Binding the soluble epoxide hydrolase of Oceanobacillus oncorhynchi with a minibinder

The surface that this 76-residue binder covers is a largely hydrophobic patch of the soluble epoxide hydrolase of Oceanobacillus oncorhynchi, formed by a strand at the end of the chain shown, together with neighbouring strands, helices and loops. Every structure and binding outcome described here is computed, and none has been measured.

Target sequence, possibly one domain of the enzyme: MKFIDMNGKKIEILSKRNGKPAILILAGMGSPFYEWEEIISALEENSQIIMFHRPGLGESEFTNTKKSTENVTKEIIQILEKLNITEPVVLIGHSYGGLCAQHLSKIYPNKIRGLLLLVMLV

Starting binder: GPSEVPQETVTLPPGVKIKKARTVTARVRARGEEFESEVMEFTFTDGTKKYVVLSDNPSAPLNVPSSEAEVEPLDQ

Backbone model:
């Protein structure tokens, strides 16, 4: 795992592989990386796979920022910038992460090549 | 808004997960039009496939829901 600095707070990042387009996985509130390990391993393409732990999850530090979809979208853009990801990405969104992905796609369409929304039956 | 990223919504049965994702060139048929585009092909553990048409240019008019599109990969 690696970390980036976001406004003076460390954010835990999962990044695998180096291929393009990068795939950013936006999980639901409180969803840690290990819940996604099987999916990440099953993605056989060389595409870079990116996840982050939201502030307060895993080794990511807490922030004072309200957790609206707008604020999370701004955080996602900062994360992509800190990772030097300059080309548009593919989003995979689930649950609350799906709402964030839709909002990100609406506000920053030129940063997103496409969006997969997962609705899981329970 | 009309400025929309191509998207696909997939409802997953219990236990079904993404098995594979790859970028391929495909023929896309939608709304009386046919064109070639890069797509991301997602294969699921139940053998189904779903496609997200990839936008290559912010001004490209490729905002077509998969329910309105037929996608035919051009590779073998």

The binder's first strand and the loop before it pair with target Leu115, Leu117, Val119 and Leu121 through backbone hydrogen bonds. Binder Met40, Phe42 and Val52 cover nearby nonpolar groups, while binder Lys17 and Asp56 form salt bridges with target Glu38 and Arg113, respectively. Each mutant is made from, and compared with, the best design so far, called the template. Mutations always refer to the binder.

1. The first mutant combines L12Y, F44Q and S55A. Leu12, in the first strand, packs against target Leu118 and Met120 and pairs with Val119 and Leu121. Phe44 grazes target Leu118, and Ser55 hydrogen-bonds to target Arg113. Once these mutations are made, the binder is predicted to grip more loosely than the template. Tyr12 lies against target Glu38, without leucine's packing or backbone bonds, Gln44 makes no lasting contact, and Ala55 keeps one backbone bond. Disrupted strand pairing is a plausible cause, though the three effects cannot be separated.

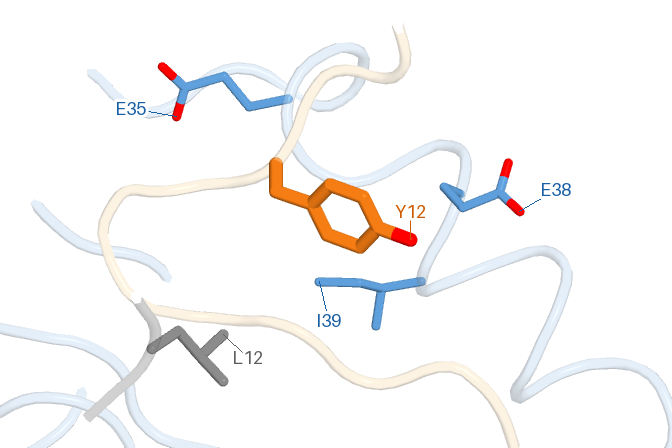
L12Y near target Glu35, Glu38 and Ile39, with the old binder laid onto the new pose, the old side chain gray, the new one orange and target residues blue. These views use one predicted model apiece and draw its polar contacts as dashes; the text follows the consensus of the predictions, so the two can differ.

2. I18Y replaces a loop isoleucine that rests on target Ile39. The computed verdict is strongly detrimental. Tyr18 keeps that contact and also reaches target Ile92, so the contacts alone do not explain the loss. A bulky ring with a polar tip may fit poorly among these aliphatic side chains.

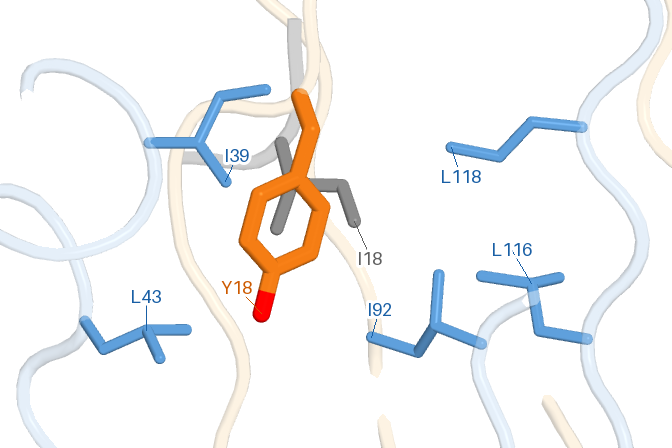
I18Y with target Ile39, Leu43, Ile92, Leu116 and Leu118.

3. F42Y adds a hydroxyl to a ring in the third strand that packs against target Ile92 and Leu116. If it is applied, binding is expected to stay flat. Tyr42 retains both partners, although binder Val52 loses touch with target Leu116. The ring appears to do the work, and the hydroxyl is tolerated.

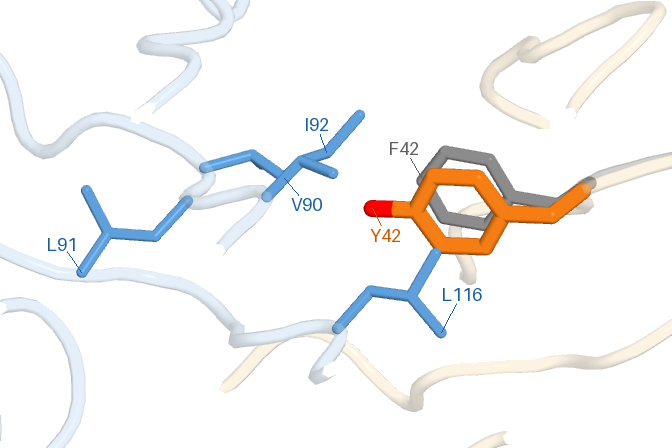
F42Y with target Val90, Leu91, Ile92 and Leu116.

4. P6A, L54F and D56E alter three loop residues. Pro6 makes a backbone bond to target Leu115, while Leu54 packs against target Arg113 and Asp56 forms a salt bridge with it. For modelled binding, the combination is neutral. The backbone bond and salt bridge survive, and Phe54 extends to target Pro21 and Val90. Binder Val52 and Ser55 each give up some contact, which may offset the added coverage.

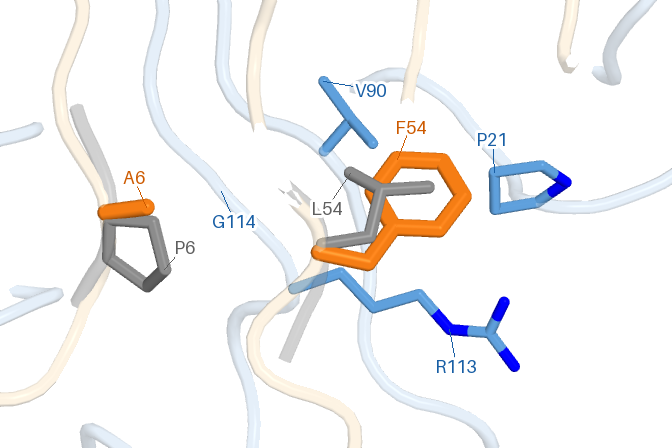
L54F and P6A with target Pro21, Val90, Arg113 and Gly114.

5. T11Y, F44Y and S55A come together. Thr11 touches target Leu121, Phe44 brushes target Leu118, and Ser55 bonds to target Arg113. Under these mutations, the predicted interface becomes weaker. Tyr11 adds a contact with target Val119 and Ala55 keeps its hydrogen bonds, but Tyr44 and binder Leu12 both leave target Leu118. Poorer cover of that leucine may contribute, though no single mutation can be blamed.

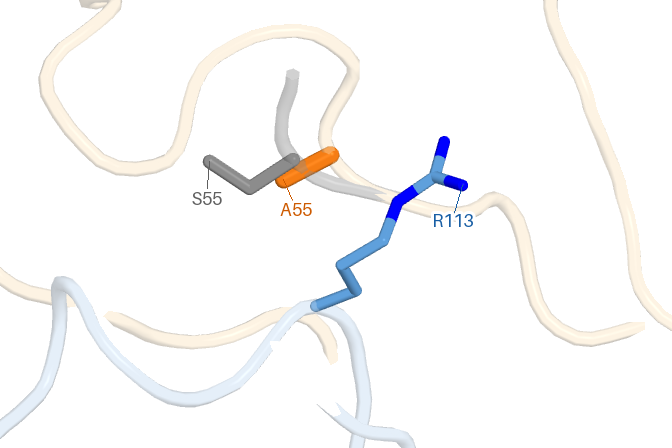
S55A with target Arg113.

6. V10A trims a first-strand residue whose backbone pairs with target Leu117 and Val119. With this mutation, the binder is predicted to grip more tightly, and the mutant becomes the template. Ala10 keeps the pairing. Binder Gln7 now reaches target Leu117 and binder Phe42 reaches target Leu43, while binder Leu12 leaves target Leu118. Valine usually suits strands, but here a smaller side chain may let the two surfaces settle together better.

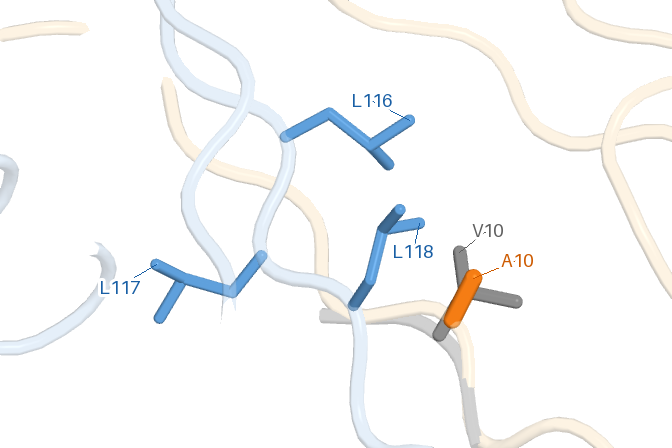
V10A with target Leu116, Leu117 and Leu118.

7. V52S changes a fourth-strand valine that lies against target Gly114, Leu115 and Leu116. The model judges it highly detrimental. Ser52 hydrogen-bonds to the backbone of target Leu115 but loses valine's packing, and binder Phe42 parts from target Leu43. The new bond probably cannot repay the loss of nonpolar contact and the cost of taking a hydroxyl out of water.

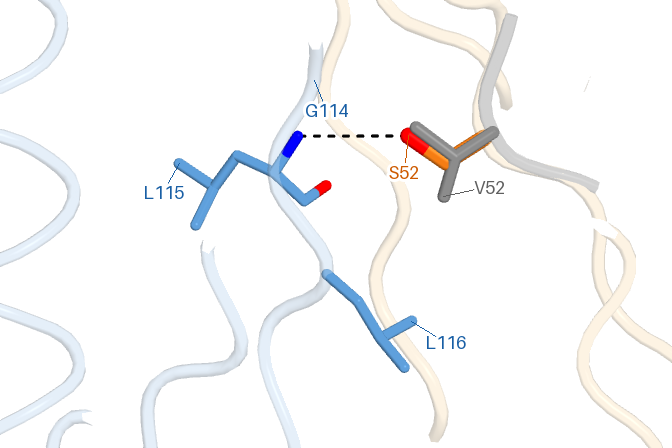
V52S with target Gly114, Leu115 and Leu116.

8. The next mutant carries F44K, L54V and P58Q. Phe44 lightly touches target Leu116 and Leu118, Leu54 meets target Arg113, and Pro58 rests on target Asn110. If all three are applied, predicted binding falls steeply. The complex cannot be modelled with confidence, so no new contacts can be assigned. A charge beside two leucines could be costly, but this is conjecture.

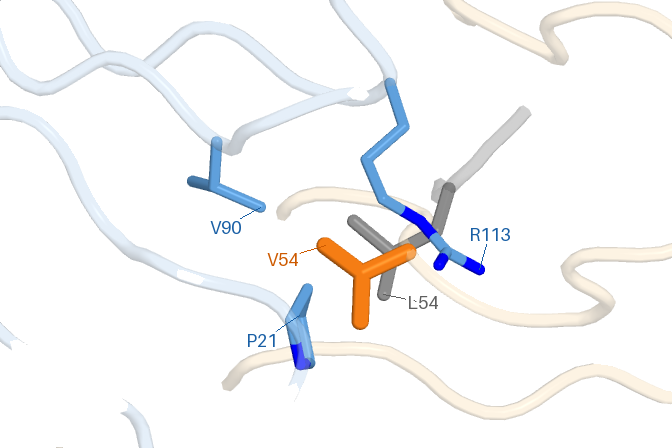
L54V with target Pro21, Val90 and Arg113.

9. A21G, S55F and S67D are combined. Ala21, in the second strand, packs against target Leu43, Ser55 bonds to target Arg113, and the loop residue Ser67 has no stable partner. For predicted binding, the set is severely detrimental. The binder shifts, and its Val5 leaves target Ser105, Pro109 and Ile112. Gly21 forms backbone bonds with target Ala42 and Glu44, Phe55 keeps its hydrogen bonds, and Asp67 remains free. The new bonds seem not to compensate for the displacement, whichever mutation causes it.

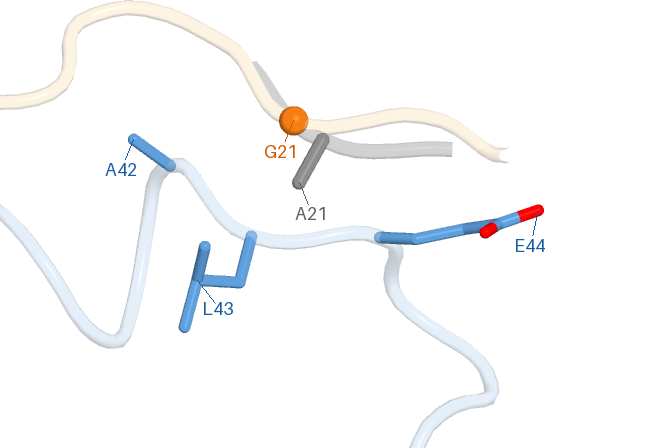
A21G with target Ala42, Leu43 and Glu44.

10. P14W places a large ring in a loop where proline touches target Leu121 and Val122. Under this mutation, the modelled interface becomes neither stronger nor weaker. Trp14 finds no steady partner, while binder Ala21 gains a hydrogen bond to target Asn46. The proline's contacts at this edge appear dispensable.

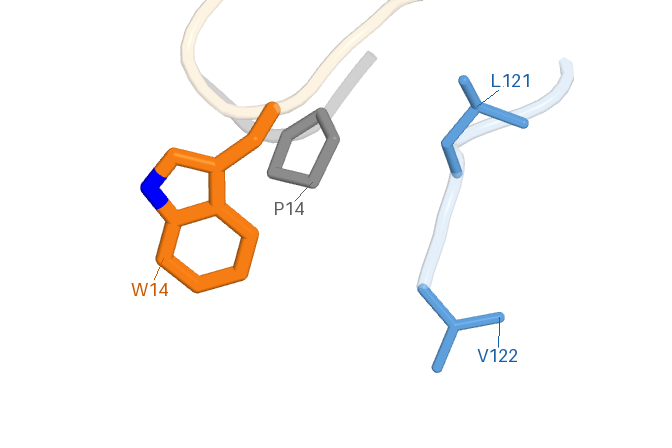
P14W with target Leu121 and Val122.

11. P6A, E8G and F44Y are made together. Pro6 bonds to target Leu115, Glu8 pairs with target Leu115 and Leu117 and packs against Leu116, and Phe44 skims target Leu116 and Leu118. The mutant is predicted to hold the target far more loosely. Tyr44 stays in light contact, but Ala6 detaches, Gly8 keeps only the Leu115 bond, and binder Leu12 loses its pairing and packing. Flexible glycine may loosen the strand, a reasonable suspicion because P6A was tolerated in mutant 4.

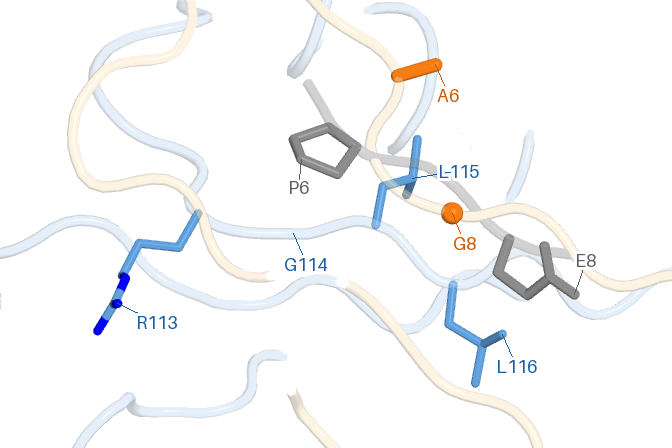
E8G and P6A with target Arg113, Gly114, Leu115 and Leu116.

12. F42N exchanges the ring that covers target Leu43, Ile92 and Leu116 for a small amide. The predicted effect is detrimental. Asn42 only grazes target Leu116, and binder Met40 moves from target Pro21 and Ile23 to Leu116. Since tyrosine was tolerated, this position probably needs a large nonpolar face.

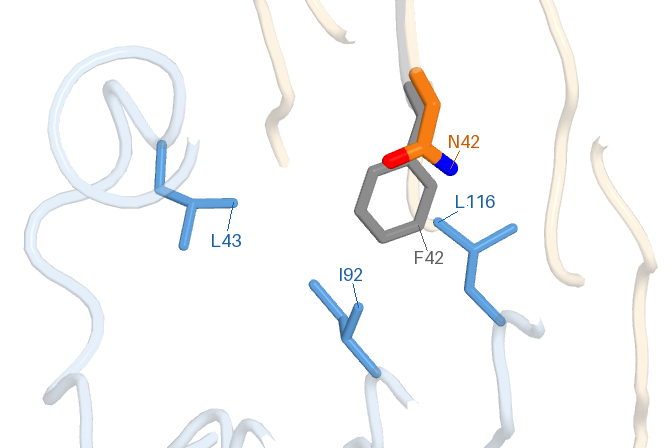
F42N with target Leu43, Ile92 and Leu116.

13. This mutant combines P6Y, L12S and K19I. Pro6 and Leu12 pair with the target strand, Leu12 also packs against target Met120, and Lys19 just reaches target Ala42. If these are applied, computed binding drops sharply. Ile19 still just reaches Ala42, but Tyr6 detaches and binder Val5 loses most of its partners. The backbone of Ser12 pairs with target Leu117 instead of Val119 and Leu121, suggesting that the strand slips out of register.

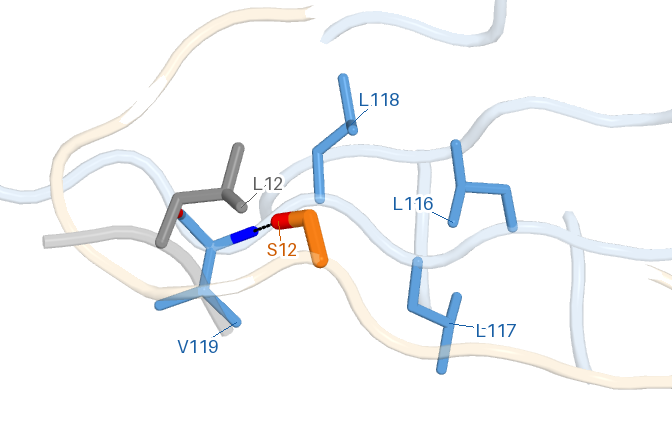
L12S with target Leu116, Leu117, Leu118 and Val119, the old binder laid onto the new pose.

14. E8R, K20N and A21P affect two strands. Glu8 pairs with target Leu115 and Leu117, Lys20 brushes target Ala42, and Ala21 rests on target Leu43. For binding, the trio is predicted to be very harmful. Asn20 stays near target Ala42, and Pro21 touches target Ala42 and Leu43, but the binder moves, Arg8 loses steady contact and binder Val5 comes away. Proline, lacking a backbone NH, may distort the second strand, although the arginine could also be responsible.

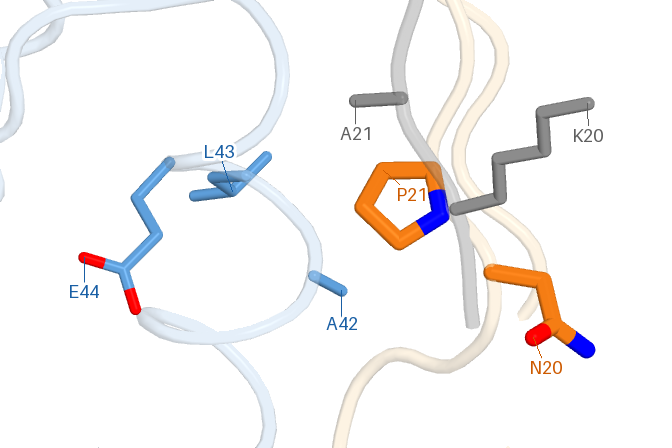
A21P and K20N with target Ala42, Leu43 and Glu44.

15. E8L alone replaces the glutamate that pairs with target Leu115 and Leu117 and lies against Leu116. Under this mutation, the interface is expected to remain about as strong. Leu8 reproduces all of these contacts, though binder Gln7 and Phe42 each lose one. The negative charge appears unnecessary so long as pairing and packing persist.

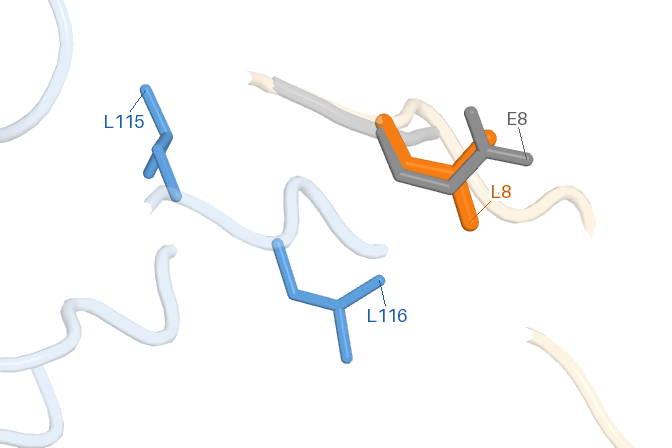
E8L with target Leu115 and Leu116.

16. A10T changes the alanine paired with target Leu117 and Val119. Once it is made, the binder is predicted to grip less tightly. Thr10 keeps the backbone bonds, and binder Leu12 regains target Leu118, but binder Pro14 leaves target Leu121 and binder Ile18 leaves target Leu118. Threonine and valine both branch at the beta carbon and both fare worse than alanine, which suggests that space here is limited.

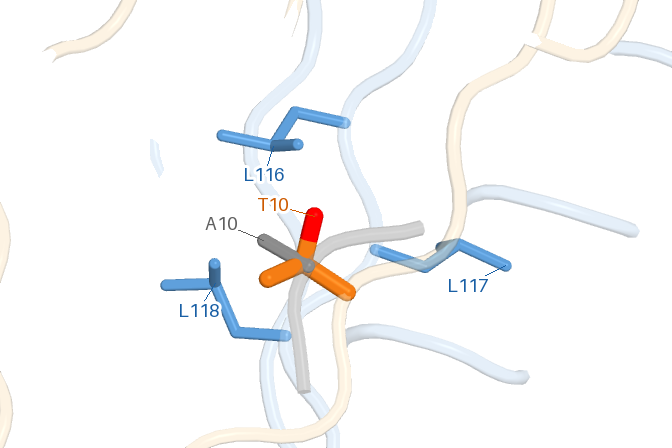
A10T with target Leu116, Leu117 and Leu118.

17. L54F, S55R and L62E all fall in loops. Leu54 packs against target Arg113, Ser55 hydrogen-bonds to it, and Leu62 has no steady target contact. The computed verdict is beneficial, and this mutant becomes the template. Phe54 spans target Val90 and Arg113, while neither Arg55 nor Glu62 holds a contact, and binder Phe42 and Val52 lose some packing. The ring's wider reach may help, but L54F also appeared in the neutral mutant 4, so the gain belongs to the combination.

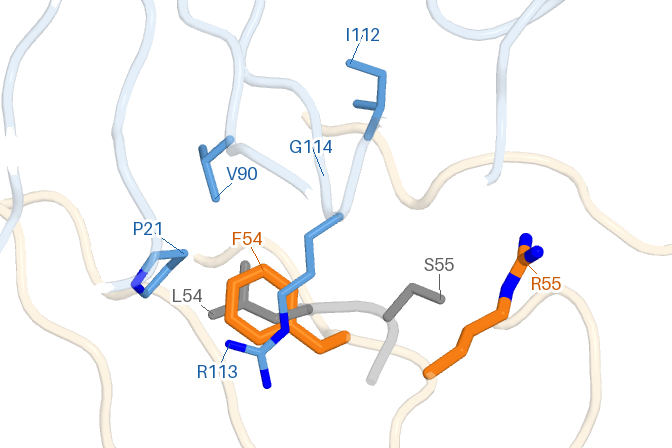
L54F and S55R with target Pro21, Val90, Ile112, Arg113 and Gly114.

The best design overall carries V10A, L54F, S55R and L62E. It is predicted to bind better than the starting design, and its interface is modelled with confidence.

Final binder: GPSEVPQETATLPPGVKIKKARTVTARVRARGEEFESEVMEFTFTDGTKKYVVFRDNPSAPENVPSSEAEVEPLDQ

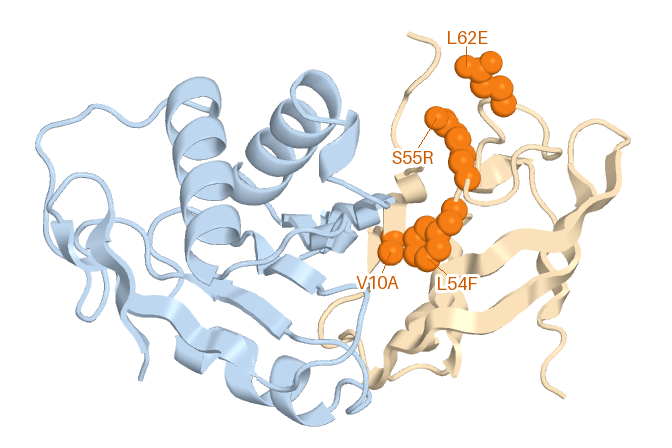
The whole final complex, with the target pale blue, the binder pale orange and side chains that differ from the start as orange spheres.

For this target, the predictions favor an unbroken backbone pairing between binder positions 6, 8, 10 and 12 and the target strand from Leu115 to Leu121. Position 10 does best with alanine, and position 8 accepts glutamate or leucine. Leu12 and Val5, which packs near target Ser105 and Pro109, seem worth keeping, since several of the poorest mutants dislodge one or both.

Beside that strand, the predictions favor nonpolar side chains of suitable size: isoleucine at binder position 18, an aromatic ring at 42 and valine at 52. Phe54 is compatible with target Val90 and Arg113. Binder Lys17 and Asp56 retain their salt bridges, though their value is never tested alone, and position 14 is permissive. The changes to avoid are tyrosine at 18, small polar residues at 42 or 52, and beta-branching at 10. Glycine or arginine at 8, glycine or proline at 21, and replacement of Leu12 or Phe44 also accompany weaker predicted binding, but that evidence comes only from combined mutations.